# Side-chain swaps in a nanobody designed against HigA

The target was a bacterial HigA family addiction module antidote protein.

Target sequence: MEKLFRRAVHPGEVLRGELEELGLSQAAFARHIDVPPNRISQIVAGKRAISGDTALRLGHWFGMEPEFWMNLQTQFDLAEADEESGQAVRQLPTAADRSRTEG

Starting nanobody sequence: EVQLVESGGGLVKPGGSLRLSCAASGFTLSNYIMAWFRQAPGKEREFVSAILRVGPTYYADSVKGRFTISRDNAKNSLYLQMNSLRAEDTAVYYCARVRTLPGIGSSESVDYWGQGTLVTVSS

This is the structural model for those sequences.
């Protein structure tokens, strides 16, 4: 993976900004999508990942594919992991290296 | 005064590439969701792509993997890189400013439109 993600954007940052533009509180939004308010507050704070259930509810409410939210979560997780250990991981052997070394 | 001015359209062969530009003035581009729409002859204007305030991008299924939206905040400009162009991509392409995410795929979400730039994909 030669290209690194530029900036990790937690899906919660996107959600927070859009709720602010709509003038919706997190509690009101939680009621609109029928989830506990703390689920929304934890996601917005970046402390909780988007689950499949949450992605379905967000996709429906916003009129977007649920995959939009899941892909944001995936990109955030990979970027965070790459930042933390990406260089060390790239130094590990691959399956092709094992074949060459053993051969 | 808010203005959006598209450029970069033209004639290109199938499989070719074009890069569209949209110069924004009268507002800070990164404070809004910015989008590209297109309108083929005889059809309704349709959503192509958007870039959210904080950077994430969203694409219509018909262009995923072929088109890339981007922006340059220093130049206050929006871009659409179009690769692997097909005849079906022939349309007038519009730069659009959008305030909120709900309804992003609808032209009703757009508060300002550019003048459009024509892209023709033909042998």
């Amino acid at each position: 993976m030669e290209k690194l993600f530029r900036r990790a954007v937690h899906p919660g940052e996107v959600l927070r900004g859009e709720l602010e533009e709509l003038g919706l509180s997190q509690a009101a939004f939680a009621r609109h999508i029928d989830v506990p308010p703390n689920r929304i507050s934890q996601i917005v704070a970046g402390k909780r990942a988007i689950s499949g259930d949450t992605a379905l509810r967000l996709g429906h409410w916003f009129g977007m594919e649920p995959e939009f939210w899941m892909n944001l979560q995936t990109q955030f997780d990979l970027a965070e992991a790459d930042e933390e250990s990406g260089q060390a991981v790239r130094q590990l052997p691959t399956a092709a290296d094992r074949s060459r070394t053993e051969g | 005064e808010v203005q959006l001015v598209e450029s970069g359209g033209g004639l290109v062969k199938p499989g070719g590439s074009l890069r569209l530009s949209c110069a924004a003035s009268g507002f800070t581009l990164s404070n809004y969701i910015m989008a590209w729409f297109r309108q083929a002859p005889g059809k309704e204007r349709e959503f192509v792509s958007a870039i959210l305030r904080v950077g994430p991008t969203y694409y219509a299924d018909s262009v995923k993997g072929r088109f890339t939206i981007s922006r340059d905040n220093a130049k206050n400009s929006l871009y659409l890189q179009m690769n692997s162009l097909r005849a079906e991509d022939t349309a007038v392409y519009y730069c659009a400013r959008v305030r909120t995410l709900p309804g992003i795929g609808s032209s009703e979400s757009v508060d300002y439109w550019g003048q459009g730039t024509l892209v023709t994909v033909s042998s």

All structures and binding outcomes here are predictions, with no experimental measurements behind them.

## CDR2 and CDR3 at the target's acidic and hydrophobic patches

Step 1 introduced Arg53Leu in CDR2 and Thr100Ile in CDR3 (numbered sequentially along the chain), and predicted binding strength shrank sharply. In the parent sequence, meaning the best design so far, binder Arg53 formed salt bridges with target Glu18 and Glu21, while Thr100 lay against target Glu21 and Leu22. The variant could not be placed reliably on the target. Losing a positive charge beside the glutamates was a plausible cause, although the swaps were not tested separately.

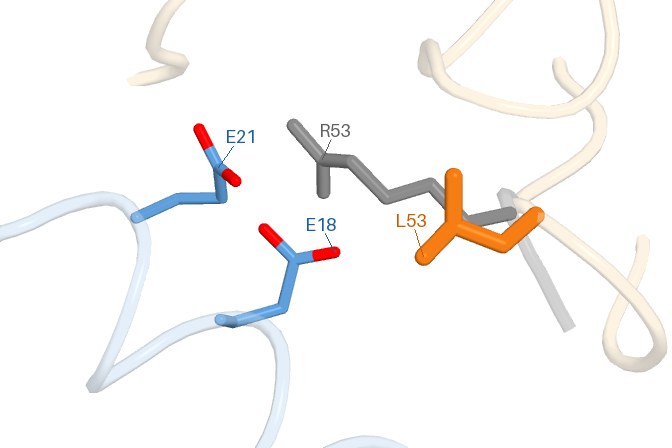
Arg53Leu is overlaid on the parent pose near target Glu18 and Glu21, with the old side chain gray, the new one orange and target residues blue. Each close-up shows one of several predicted models, with close polar atoms joined by dashes; only those that persist from model to model count as bonds in the text.

Step 2 combined Thr57Ser, Tyr58Phe and Pro102Ala, and this variant was predicted to bind the target worse. Phe58 kept the tyrosine's packing against target Met64 and Phe68, while Ser57 gave up a marginal contact with Phe68. In CDR3, Ala102 still met target Phe62 but no longer reached Leu22. The salt bridge from binder Lys64 to target Glu65 also disappeared. Thinner hydrophobic coverage may have contributed to the decline.

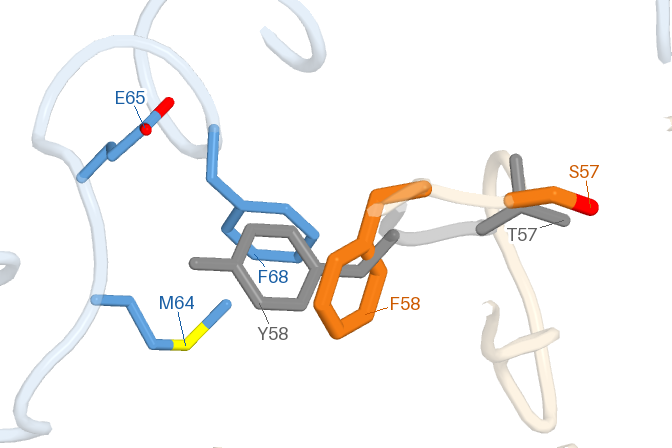
Tyr58Phe and Thr57Ser are shown with target Met64, Glu65 and Phe68.

Step 3 tested Tyr58Asp alone, and the computed call was worse binding. Aspartate stayed against target Phe68 but lost Met64, and binder Lys64 again parted from target Glu65. A short, negative side chain probably suited this hydrophobic patch and its acidic neighbor less well than an aromatic ring did.

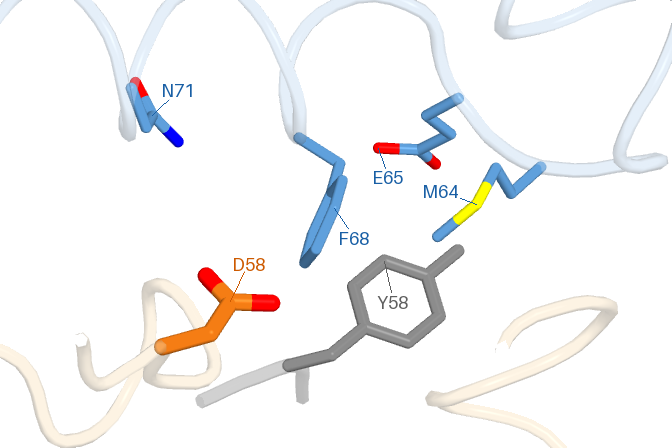
Tyr58Asp is shown with target Met64, Glu65, Phe68 and Asn71.

With Tyr58Ile, Leu101Arg and Pro102Tyr present in step 4, the binder's hold was expected to loosen greatly. Binder Leu101 had nestled against target Glu18, Phe62, Met64 and Trp69, with its backbone hydrogen-bonded to Glu18. No dependable complex emerged for the variant. Arginine would be costly to bury in such a largely nonpolar site, though the changes to the packing residues at 58 and 102 could also have been responsible.

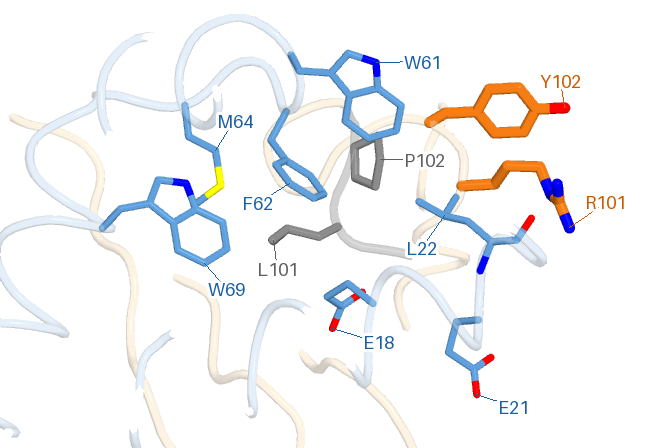
Leu101Arg and Pro102Tyr are overlaid on the parent pose near target Glu18, Leu22, Phe62, Met64 and Trp69.

For the step 5 variant, carrying Ile33Arg in CDR1 and Arg99His in CDR3, predicted binding strength fell steeply. Ile33 had only grazed target Glu18, whereas Arg99 had formed a salt bridge with target Glu21. An arginine near Glu18 might seem complementary, but charge pairing also requires room and suitable geometry. The variant's placement was too uncertain to show which swap mattered.

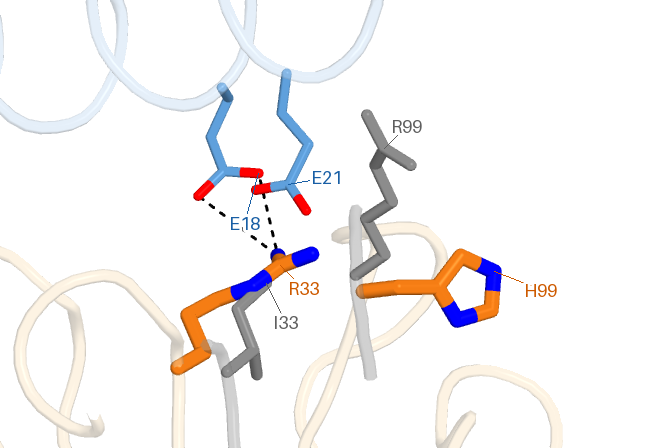
Ile33Arg and Arg99His are shown with target Glu18 and Glu21.

Step 6 brought together Thr57Leu, Thr100Trp and Pro102Val, giving a variant predicted to bind far worse. Binder Thr57 had been peripheral, but Thr100 and Pro102 had both rested on target Leu22. The model found no convincing arrangement after the swaps. Tryptophan may have been too bulky for the space threonine occupied, although its effect was not isolated.

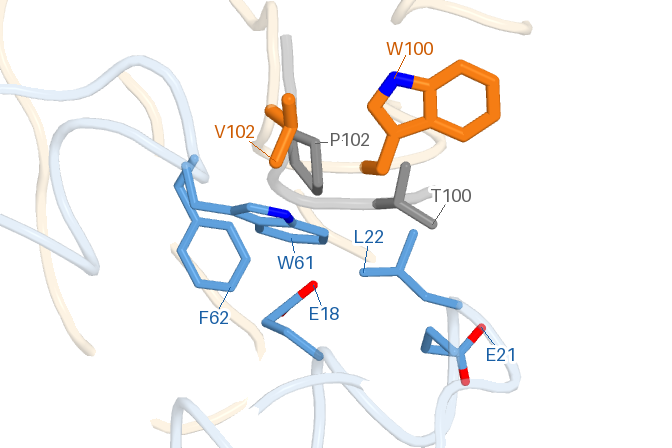
Pro102Val and Thr100Trp are overlaid on the parent pose near target Glu21, Leu22, Trp61 and Phe62.

For Leu101Asn, Gly103Tyr and Ile104Leu in step 7, the computed call was much worse binding. Binder Gly103 and Ile104 had only brushed target Phe62 and Met64, respectively, and the variant had no well-defined binding position. As in step 4, a polar residue had replaced Leu101, suggesting a need for hydrophobic packing there. Replacing glycine with tyrosine could also have crowded the loop.

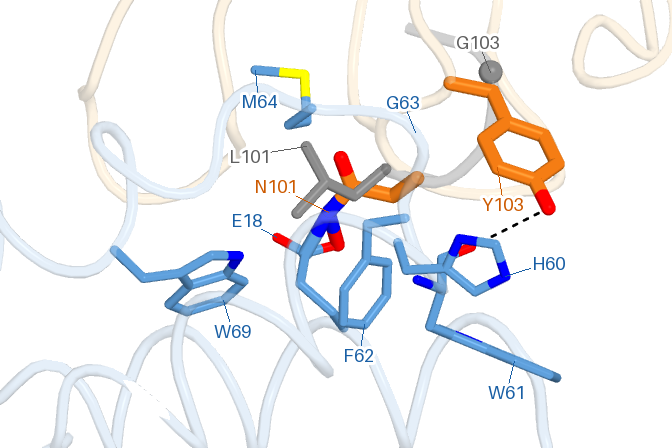
Leu101Asn and Gly103Tyr are shown with target Glu18, Phe62, Met64 and Trp69.

With Thr57Arg and Arg99Gly in step 8, the modelled hold loosened severely, and the starting design remained the parent sequence. Glycine could not reproduce the salt bridge to target Glu21 and may have made CDR3 more flexible. Arg57 added bulk and charge where threonine had skimmed target Phe68. Without a reliable complex, these explanations could not be separated.

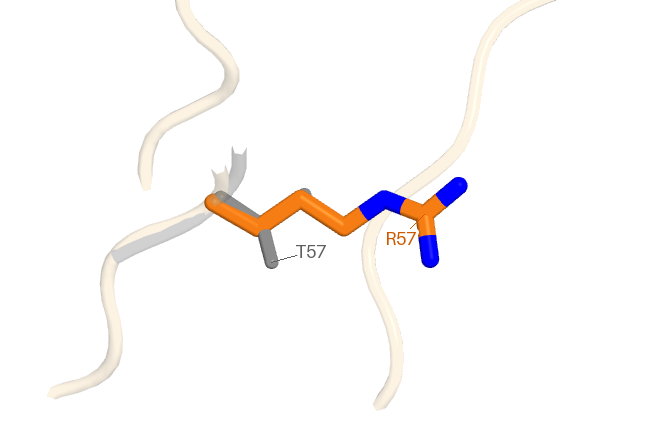
Thr57Arg is overlaid on the parent pose, with no target residue close enough to be drawn.

## CDR3 along target Trp61 to Glu65

For the Gly105Arg variant in step 9, predicted binding strength grew. Glycine had made no lasting contact, whereas arginine formed a salt bridge with target Glu65 and a hydrogen bond to the backbone of target Gly63. Binder Tyr58 also gained packing and a hydrogen bond with Glu65, while binder Lys64 lost its bridge to that residue. The long, positive side chain apparently let CDR3 reach an acidic group at the edge of the hydrophobic patch. This variant became the parent sequence.

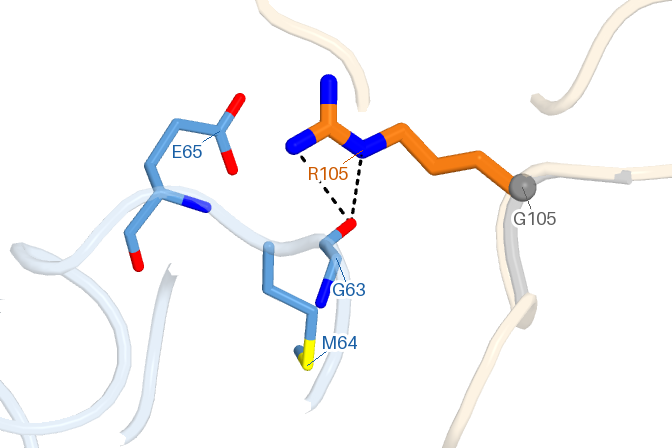
Gly105Arg is shown with target Gly63, Met64 and Glu65.

Step 10 paired Thr57Ala with Pro102Ile, and the variant was predicted to bind worse. Ile102 met target Leu22, Trp61 and Phe62, just as proline did in the new parent, and Ala57 made no consistent contact. Elsewhere, binder Arg53 lost its salt bridge with target Glu21, and binder Val54 left target Val14. The cost may therefore have arisen indirectly in CDR2.

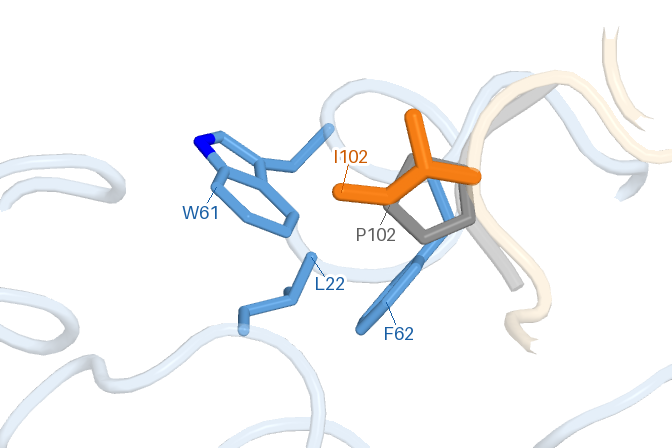
Pro102Ile is shown with target Leu22, Trp61 and Phe62.

## The surfaces around target Leu72 and Phe62

Step 11 made the single CDR2 swap Pro56Phe, and the computed call was far worse binding. Proline had fitted against target Val9, Val14 and Leu72, and the variant could not be positioned with confidence. Phenylalanine is also hydrophobic, so these contacts alone did not explain the result.

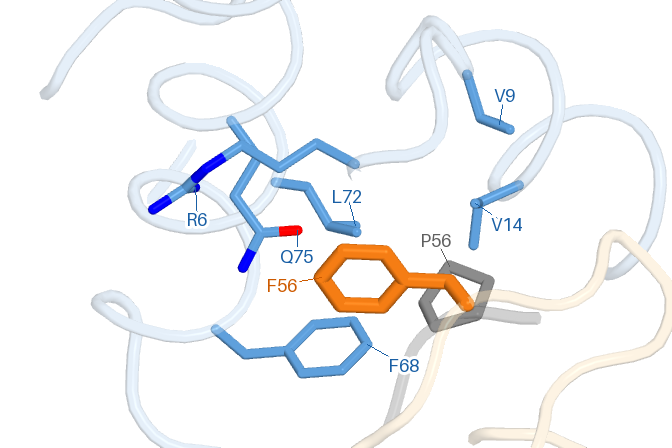
Pro56Phe is shown with target Val9, Val14, Phe68, Leu72 and Gln75.

With Pro56Tyr in step 12, the binder's hold was expected to stay about the same. Tyrosine kept target Leu72 but exchanged Val9 and Val14 for Phe68 and Gln75. An aromatic ring could therefore fit, and neither bulk nor loss of proline was enough to explain step 11. The hydroxyl may have suited the polar surroundings of Gln75, although no hydrogen bond was seen. The parent sequence was retained.

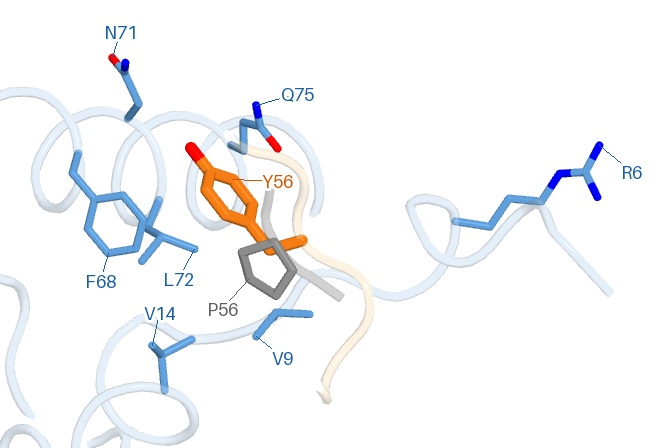
Pro56Tyr is shown with target Val9, Val14, Phe68, Leu72 and Gln75.

For Pro102Ile alone in step 13, predicted binding strength persisted at about the parent's level, and the swap was not adopted. Isoleucine again covered target Leu22, Trp61 and Phe62, apparently an even hydrophobic trade for proline. Unlike in step 10, binder Arg53 kept its salt bridge with target Glu21. The comparison implicated Thr57Ala, at least in that combination, in the earlier decline.

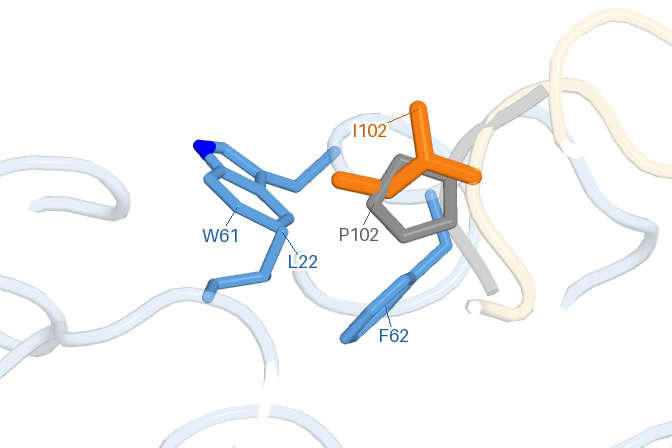
Pro102Ile is shown beside target Leu22, Trp61 and Phe62.

Step 14 combined Pro56Tyr with Gly103Asn, and this variant was predicted to bind the target better. Tyr56 lay against target Phe68 and Leu72, while Asn103 turned a glancing contact with target Phe62 into a backbone-to-backbone hydrogen bond. Since Pro56Tyr alone had been neutral on the same parent, the gain pointed to Gly103Asn, at least alongside Tyr56. Asparagine is less flexible than glycine and may have steadied the loop for that bond. Both swaps entered the parent sequence.

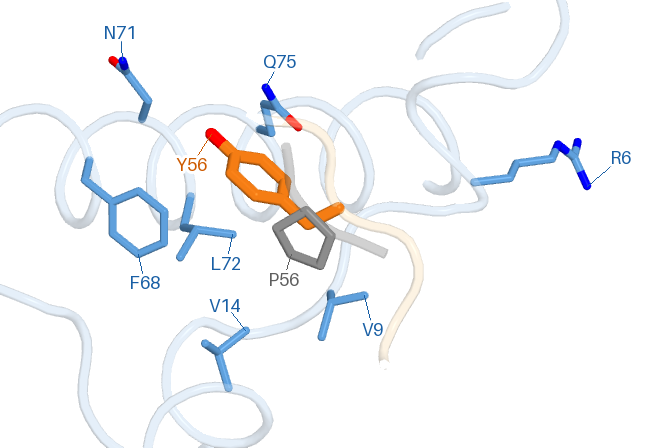
Pro56Tyr is shown among target Val9, Val14, Phe68, Asn71, Leu72 and Gln75.

## The loops facing target Phe68, Glu18 and Glu21

For Thr57Ala alone in step 15, the computed call was no appreciable difference in binding. Neither threonine nor alanine engaged the target steadily in this background, so the penalty in step 10 seemed to depend on context. The parent sequence stayed unchanged.

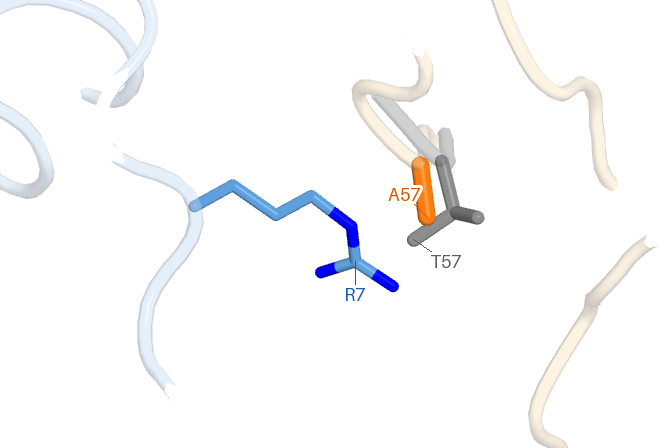
Thr57Ala is shown with target Arg7.

With Arg53Ala, Tyr58Asp and Ile104Leu in step 16, the hold was predicted to loosen drastically, and no trustworthy complex was obtained. Alanine removed the charge that had paired with target Glu18 and Glu21. Aspartate replaced a ring that had covered target Met64 and Phe68 and hydrogen-bonded to Glu65, while leucine reshaped another contact with Met64. The outcome agreed with steps 1 and 3, although the loss could not be apportioned.

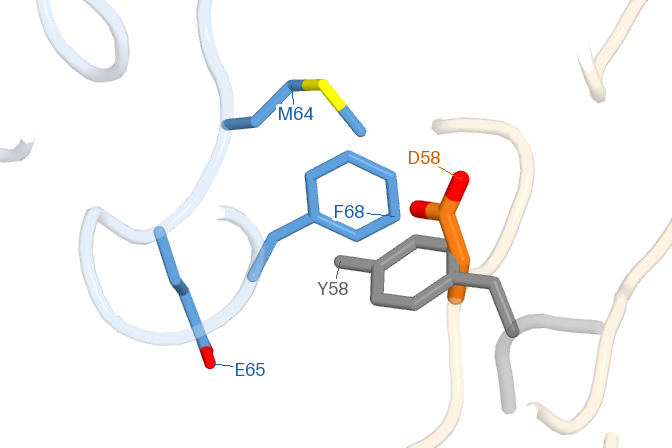
Tyr58Asp is shown with target Met64, Glu65 and Phe68.

For the step 17 variant, carrying Ile33His, Arg99Ser and Pro102Ile, predicted binding strength grew. His33 formed a hydrogen bond with target Glu18, which isoleucine's side chain could not offer. Ser99 only grazed target Glu21, whose backbone Arg99 had hydrogen-bonded in this parent. Ile102 added target Trp61 to the proline's contacts with Leu22 and Phe62. The new bond and wider packing plausibly outweighed the loss at 99, but no single swap could be credited. All three were carried forward.

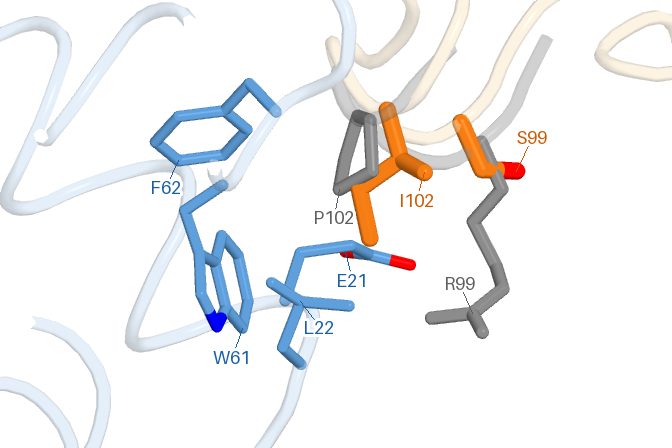
Pro102Ile and Arg99Ser are shown with target Glu21, Leu22, Trp61 and Phe62.

## The whole interface

The best design carried Ile33His, Pro56Tyr, Arg99Ser, Pro102Ile, Gly103Asn and Gly105Arg. It was predicted to bind far better than the starting nanobody, with a confidently modelled interface.

Final sequence: EVQLVESGGGLVKPGGSLRLSCAASGFTLSNYHMAWFRQAPGKEREFVSAILRVGYTYYADSVKGRFTISRDNAKNSLYLQMNSLRAEDTAVYYCARVSTLINIRSSESVDYWGQGTLVTVSS

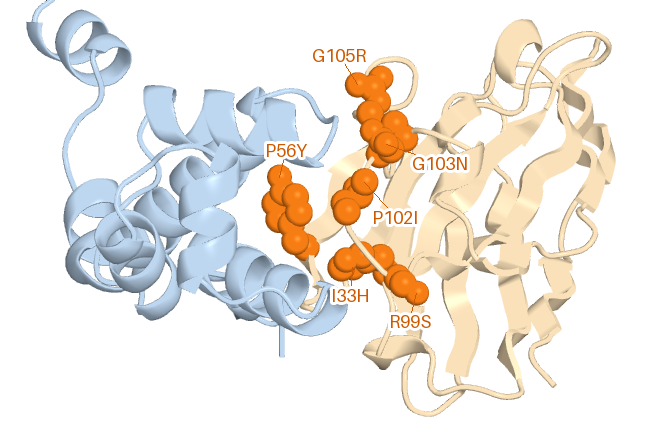
The final complex is shown with the target pale blue, the binder pale orange and side chains that differ from the start as orange spheres.

The predictions favored a hydrophobic center, with binder Leu101 against target Phe62, Met64, Phe68 and Trp69, and isoleucine or proline at 102 against target Leu22 and Phe62. Binder Leu52, Tyr56 and Tyr58 covered target Phe68. Around this center, they favored positive or hydrogen-bonding partners for the glutamates: binder Arg53 and His33 for target Glu18, and binder Arg105 and Tyr58 for target Glu65. Binder Asn103 added backbone pairing with target Phe62. The evidence for individual gains was clearest at 105 and 103, while Arg99 proved replaceable in one combination.

The predictions disfavored aspartate at binder position 58 and phenylalanine at 56, each tested alone. On the weaker evidence of combined swaps, they also argued against polar residues at 101, removal of the charge at 53, and bulky aromatics at 100, 102 or 103.